The target is a peroxiredoxin from Pseudomonadota.

Target sequence: MTGLTVIVTTPDRVRFRAGLTLAIAQRALGGRVRLYCHEASVALLTQALRDDDDSAALASAGLPDRQGLIAMAQANGVTLIACQTGMAMMGLAMDGLADGVEAGGMMGLLADLGDDRLVTV

Starting minibinder sequence: DPAAPPLAPAEDYASLEELIRAYWREMRRRYRRYLRQKAAAGDDRPARRAARRRFIDEASDFIQNYLRVLQEFREEERRRQ

Computed backbone of the complex, before any changes:
Amino acid sequence: MTGLTVIVTTPDRVRFRAGLTLAIAQRALGGRVRLYCHEASVALLTQALRDDDDSAALASAGLPDRQGLIAMAQANGVTLIACQTGMAMMGLAMDGLADGVEAGGMMGLLADLGDDRLVTV
Amino acid sequence: DPAAPPLAPAEDYASLEELIRAYWREMRRRYRRYLRQKAAAGDDRPARRAARRRFIDEASDFIQNYLRVLQEFREEERRRQ
């Protein structure tokens, strides 16, 4: 199965949700999936102590919120990658990110792209 | 909360669509259990982290079973062609 690499380009929760949904769906069909948060979008991968503003509404609808989608993506075997430059920009260390998130860079991501489809959200 | 059942063998599924629906049904069941455990934990941060770890571990085991069934289903389709 052809793999998928998703690049998240902005710290927009709506686009991030779409990217994670795409990644989870692709994993259910097989093949590797990587999701890379570029620059400021690394903030979307933080381990939040509090739920997001929409978490209660999403839970009432039986839908995962941002933290739930991250957990579900990891459970599905999606590799989540935080941009090292983005972490420096945002003042984030690895212990501020969700468990299991890897650190990486765009050049390394593309050098290991192989036959993956490449999508930006 | 009763444990969610494992997936049926590959030969029980008439189509890939049927298998994918079973996957999502069972994944939703596991996620709802996680939501209940998270709600029960409230503001207890260690308990919330424990619920998350349990979900990831249990779902990861289920997904490995699913990927084996998916592979078997694909192999069976090829033999029929």
């Amino acid at each position: 199965m052809t793999g998928l690499t998703v690049i998240v380009t902005t710290p927009d929760r709506v686009r991030f949700r779409a990217g994670l949904t795409l990644a989870i769906a692709q994993r259910a069909l097989g093949g590797r999936v990587r999701l890379y948060c570029h620059e400021a979008s690394v903030a979307l991968l933080t381990q939040a102590l509090r739920d997001d503003d929409d978490s209660a509404a999403l839970a009432s609808a039986g839908l995962p919120d941002r933290q739930g989608l991250i957990a579900m993506a990891q459970a599905n075997g999606v590799t989540l990658i935080a941009c090292q430059t983005g972490m420096a920009m945002m003042g984030l260390a690895m212990d501020g990110l969700a468990d299991g998130v890897e650190a990486g860079g765009m050049m390394g991501l593309l050098a290991d792209l192989g036959d993956d489809r490449l999508v930006t959200v | 909360d009763p444990a969610a059942p494992p997936l049926a063998p590959a030969e029980d599924y008439a189509s890939l669509e049927e298998l994918i629906r079973a996957y999502w049904r069972e994944m939703r069941r596991r996620y709802r259990r996680y939501l209940r455990q998270k709600a029960a934990a409230g503001d207890d941060r260690p308990a919330r982290r424990a619920a998350r770890r349990r979900f990831i571990d249990e779902a990861s085991d289920f997904i490995q079973n699913y990927l084996r069934v998916l592979q078997e289903f694909r192999e069976e389709e090829r033999r029929r062609q």

All structures and binding outcomes described here are computed, and none has been measured.

Suppose a binder must be at least as good as the parent sequence, meaning the best design so far. Does the p.Arg52Val variant clear that bar? No, it is predicted to fall short. The substitution trades a long, positive side chain in the binder's second helix for a short, branched one. Neither design is placed reliably on the target, so contacts cannot explain the decline.

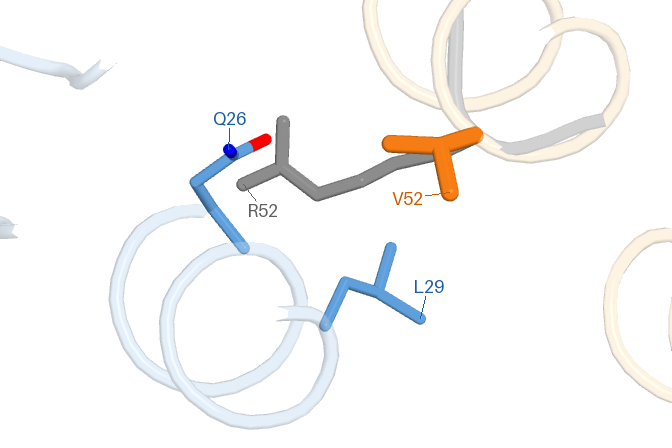
Overlaid binders show p.Arg52Val near target Gln26 and Leu29, with the old side chain gray, the new one orange and target residues blue. Each close-up shows one of several predicted models, with close polar atoms joined by dashes; the description keeps to bonds found in a majority of the models.

What is the expected outcome of p.Lys38Tyr? Probably diminished binding. An aromatic ring replaces a flexible, charged side chain in the binder's first helix, and the binding position stays uncertain.

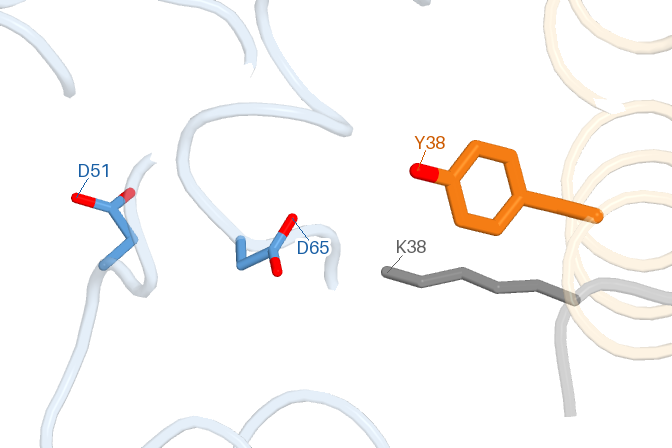
The p.Lys38Tyr substitution is shown with target Asp51 and Asp65.

Is the p.Arg48Tyr variant a stronger binder than the parent sequence? No, it is predicted to be about equivalent. This similar exchange of charge for a ring, in the second helix, also yields no dependable interface. The parent sequence is kept.

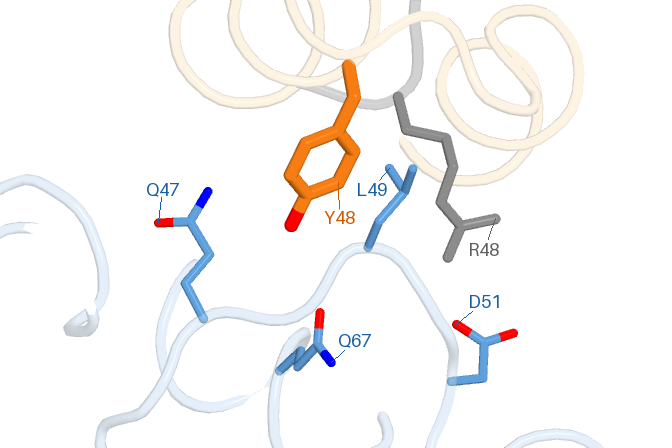
Target Gln47, Leu49, Asp51 and Gln67 appear with p.Arg48Tyr.

Does the p.Tyr66Leu variant at least match the parent sequence? No, its predicted binding is weaker. Leucine keeps this second-helix position hydrophobic but gives up the ring and its hydroxyl group. No trustworthy contacts are available for either residue.

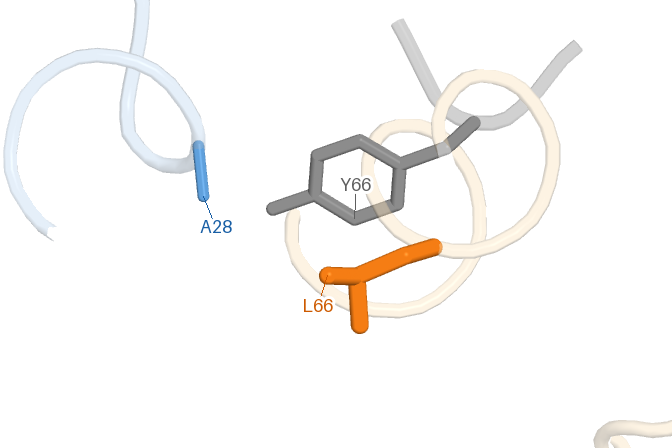
A close-up shows p.Tyr66Leu with target Ala28.

How is p.Ile56Met expected to affect binding? It probably leaves it about unchanged. Methionine is a more flexible, unbranched hydrophobic residue, but placing it in the second helix does not settle where the binder sits. Isoleucine stays.

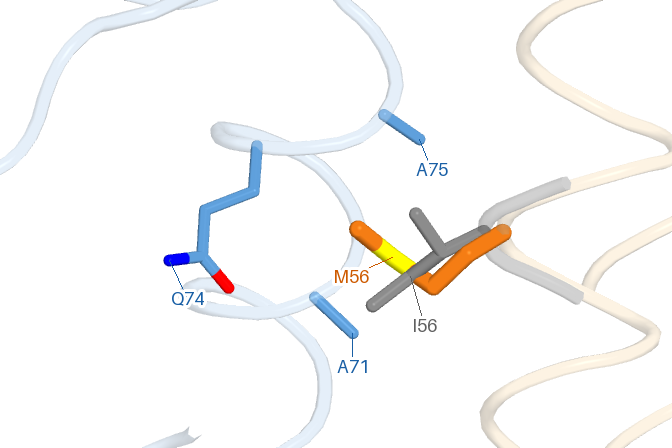
The p.Ile56Met substitution is drawn with target Ala71, Gln74 and Ala75.

Does the p.Leu67Val variant bind more strongly than the parent sequence? No, it is modelled as weaker. Valine is smaller and generally less suited to a helix, which might matter in the binder's second helix, though the docking is too uncertain to tell.

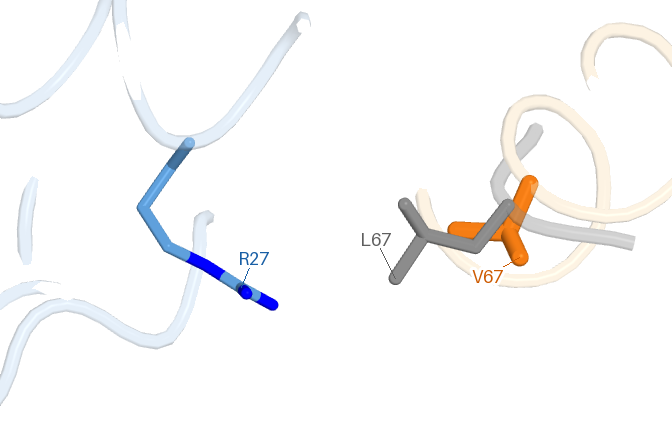
Target Arg27 is shown with p.Leu67Val.

Does the p.Leu70Tyr variant meet the standard of the parent sequence? No, it is computed to fall below it. The second helix gains a bulkier, partly polar side chain, and the binder still has no well-defined place on the target.

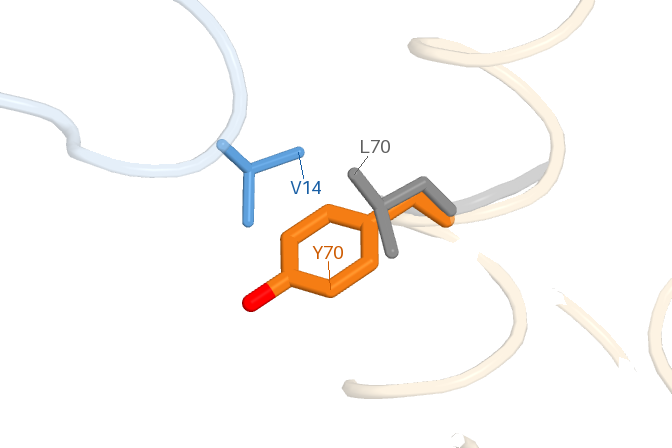
Overlaid binders show p.Leu70Tyr with target Val14.

What outcome is expected from p.Arg52Glu? Binding probably weakens. This reverses the charge at binder position 52, but no reliable contact links the decline to any target residue.

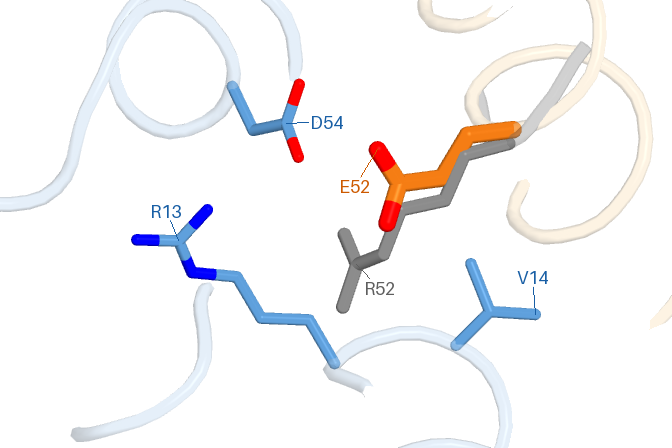
Overlaid binders show p.Arg52Glu with target Arg13, Val14 and Asp54.

Is the p.Tyr66Val variant stronger than the parent sequence? No, the prediction is weaker binding. Both smaller aliphatic replacements fare worse than the binder's Tyr66, suggesting that its ring or hydroxyl is useful, although the interface remains unresolved.

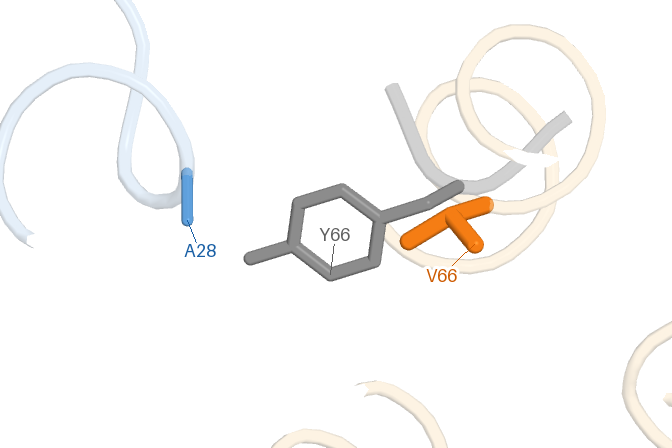
The p.Tyr66Val substitution is drawn with target Ala28.

Is the p.Ile56Leu variant at least as good as the parent sequence? No, it is predicted to be worse. Leucine differs from isoleucine only in where it branches, yet fares less well than methionine. Without a dependable placement, the difference is unexplained.

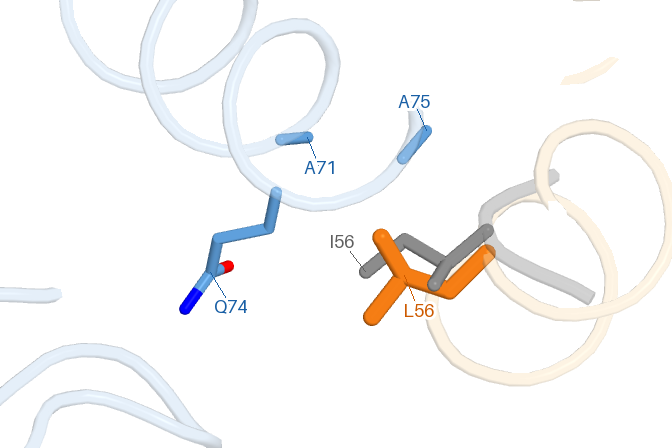
Target Ala71, Gln74 and Ala75 accompany p.Ile56Leu.

What is p.Arg52Asp expected to do to binding? It probably diminishes it. Like glutamate, the shorter aspartate puts a negative charge in place of the binder's arginine and leaves the docking uncertain. The starting design remains the parent sequence.

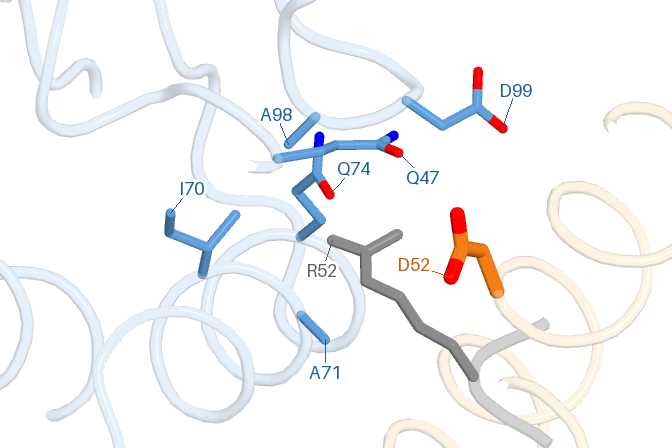
The p.Arg52Asp substitution is shown with target Gln47, Ile70, Ala71, Gln74, Ala98 and Asp99.

Is the p.Ala59Gly variant a stronger binder than the parent sequence? Yes, it is predicted to be far stronger. The previously unplaced binder now adopts a well-defined position, with Gly59 in its second helix just brushing target Ala75.

So faint a contact is unlikely to explain the gain alone. Glycine usually costs a helix some stability, but removing alanine's methyl group may let this helix lie closer to the target. In this arrangement, binder Phe55 rests against target Ala71, Met72 and Ala75, while binder Arg52 and Ser60 form hydrogen bonds. This variant becomes the parent sequence.

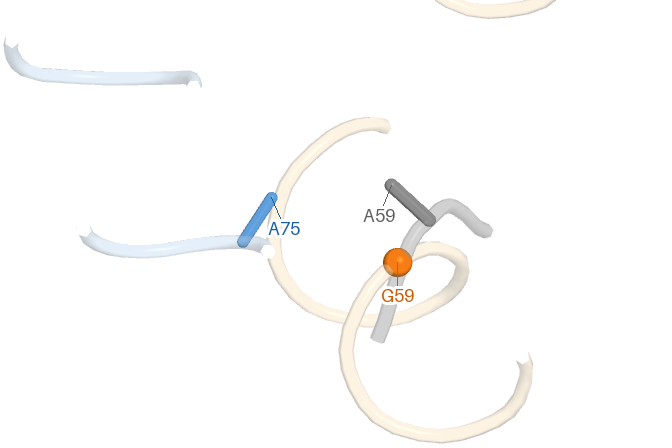
A close-up shows p.Ala59Gly with target Ala75.

Does the p.Arg52Trp variant equal or surpass this parent sequence? No, it is predicted to fall short. Binder Arg52 donates a hydrogen bond to target Gln74, whereas tryptophan instead lies against target Gln67, Ile70 and Ala71. Binder Arg53 also gains a salt bridge to target Asp99.

The added contacts apparently do not make up for losing arginine. Valine, glutamate and aspartate also fare worse here, which is consistent with a preference for a long, positive hydrogen-bond donor.

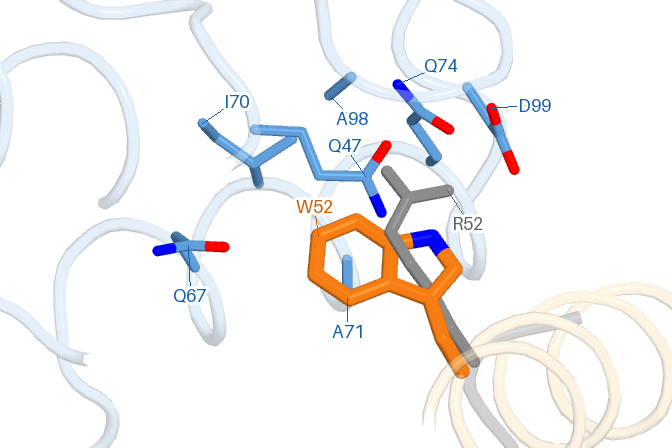
The p.Arg52Trp substitution is drawn with target Gln47, Gln67, Ile70, Ala71, Gln74, Ala98 and Asp99.

What is the expected outcome of p.Phe55Ile? Probably weaker binding. The binder's Phe55 ring, in the second helix, covers target Ala71, Met72 and Ala75, but isoleucine only grazes Ala75. The backbone hydrogen bond between binder Ser60 and target Ala75 also disappears. Alanines leave a shallow, nonpolar surface on the target helix, and a broad ring seems to cover it better than a compact, branched side chain.

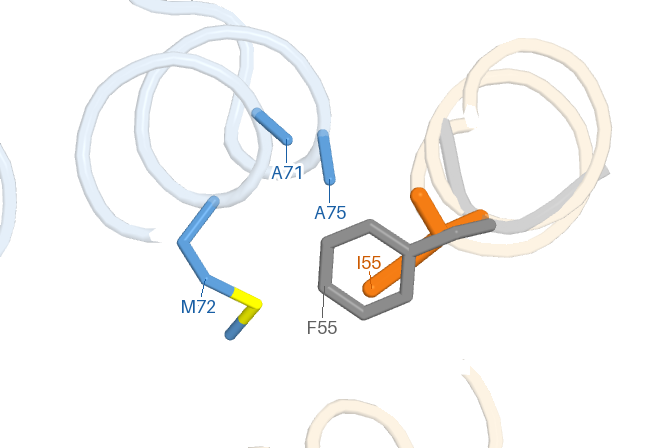
Target Ala71, Met72 and Ala75 are shown with p.Phe55Ile.

Does the p.Ser60Val variant bind more strongly than the parent sequence? No, it is modelled as far weaker. Ser60, in the binder's second helix, hydrogen-bonds to target Ala75 backbone to backbone, but with valine the whole binder loses its defined placement. Valine has the same backbone groups, so the cause is probably indirect. Its branching close to the main chain may crowd the contact or strain the helix beside Gly59.

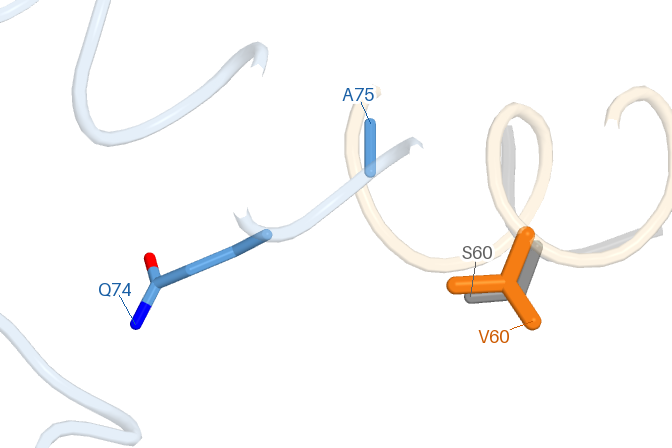
Overlaid binders show p.Ser60Val with target Gln74 and Ala75.

Does the p.Ile20Thr variant hold the level of the parent sequence? No, it is predicted to fall far below it. Ile20, in the binder's first helix, makes only glancing contact with target Leu29, yet with threonine the docking becomes unreliable. That small contact hardly explains the loss. The smaller, polar residue may instead disturb hydrophobic packing within the binder.

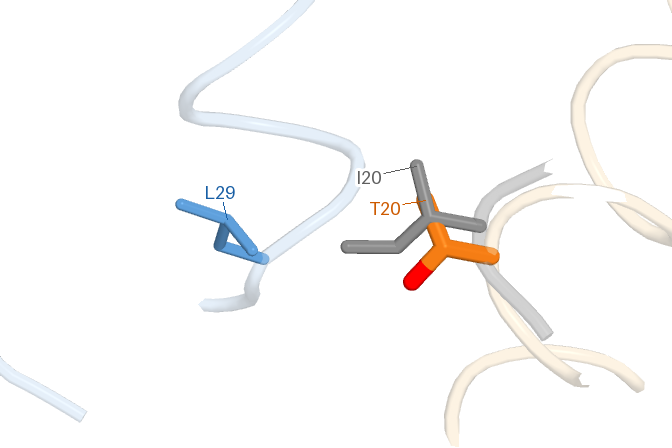
The p.Ile20Thr substitution appears with target Leu29.

What effect is p.Ile63Ala expected to have? Probably improved binding. Ile63, in the binder's second helix, presses against target Asn76, whereas alanine only lightly touches Ala75 and Asn76. Meanwhile, Trp24 in the binder's first helix gains packing against target Ala28. Removing bulk beside the polar asparagine may let both helices settle more favorably. This variant, which retains Gly59, becomes the parent sequence.

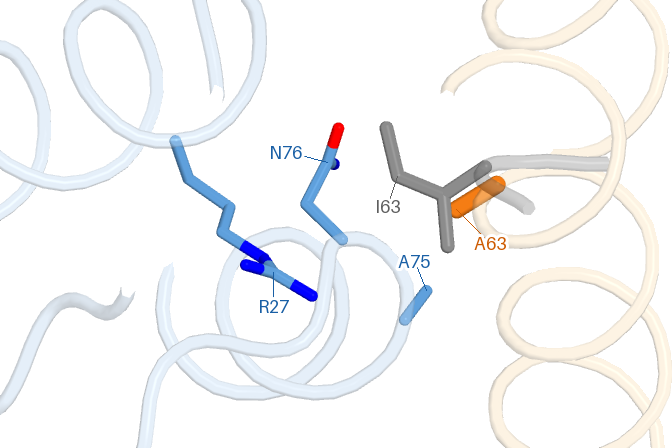
A close-up shows p.Ile63Ala with target Arg27, Ala75 and Asn76.

Is the p.Ser60Lys variant a stronger binder than the parent sequence? Yes, it is predicted to be stronger. Binder Lys60 keeps serine's backbone hydrogen bond to target Ala75, so the contacts do not explain the gain. Lysine favors helices more than serine or valine and is unbranched, so it may support the local backbone shape. The substitution is carried forward.

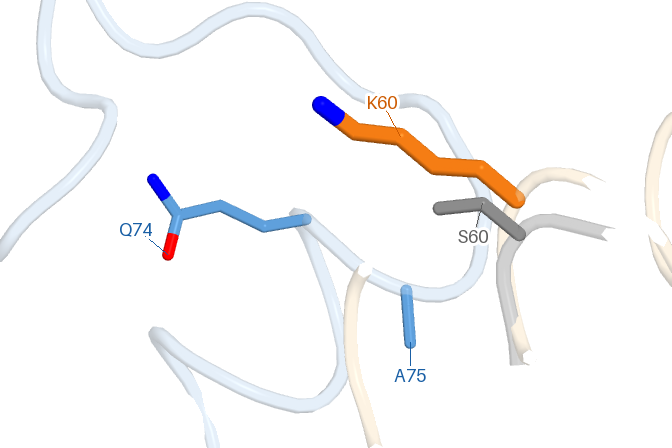
Target Gln74 and Ala75 are drawn with p.Ser60Lys.

The best design overall combines p.Ala59Gly, p.Ile63Ala and p.Ser60Lys. It has a confidently modelled interface and is predicted to bind far better than the starting design.

Final sequence: DPAAPPLAPAEDYASLEELIRAYWREMRRRYRRYLRQKAAAGDDRPARRAARRRFIDEGKDFAQNYLRVLQEFREEERRRQ

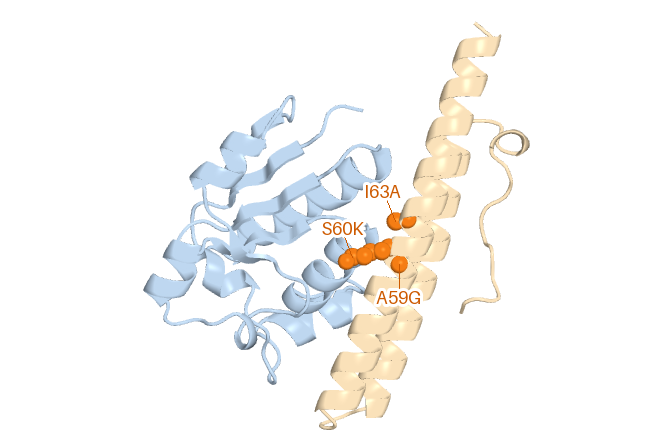
The whole final complex shows the target in pale blue and the binder in pale orange, with side chains that differ from the start as orange spheres.

For this target, the predictions favor a binder that fits closely against the helix bearing Ala71, Met72, Gln74, Ala75 and Asn76. On the binder's second helix, that means an aromatic Phe55 over the nonpolar patch and a hydrophobic Ile56 against target Ala71 and Gln74. They also favor a long, positive Arg52, which in the final model hydrogen-bonds to target Gln74 and the backbone of Asp99. Nearby, they favor glycine at binder position 59, a small alanine at 63 against target Asn76, and an unbranched residue at 60, preferably lysine, whose backbone bonds to target Ala75.

The modelled interface also covers the target helix bearing Ile24, Ala28 and Leu29. Binder Tyr23, Trp24 and Tyr66 set their rings against target Ala28, with Trp24 also reaching Ile24 and Asn76, and binder Leu70 meets target Leu29. Hydrogen bonds join binder Tyr23 to target Asn76, and binder Tyr66 and Arg74 to the backbones of target Ala28 and Leu29, respectively. Binder Met27 and Tyr31 cover target Met72, with Tyr31 extending to Pro64 and Gly68, while binder Arg45 lies against target Leu49. Of these supporting binder positions, only 66 and 70 are varied here, and only without a reliable placement, so their preferences are less certain.

The predictions argue against replacing the binder's Arg52 with acidic or hydrophobic residues, shrinking the rings at 55 or 66, adding bulk at 59 or 63, and putting valine at 60 or threonine at 20. They favor keeping the large side chains that cover the target and trimming those that may hold the binder away from it.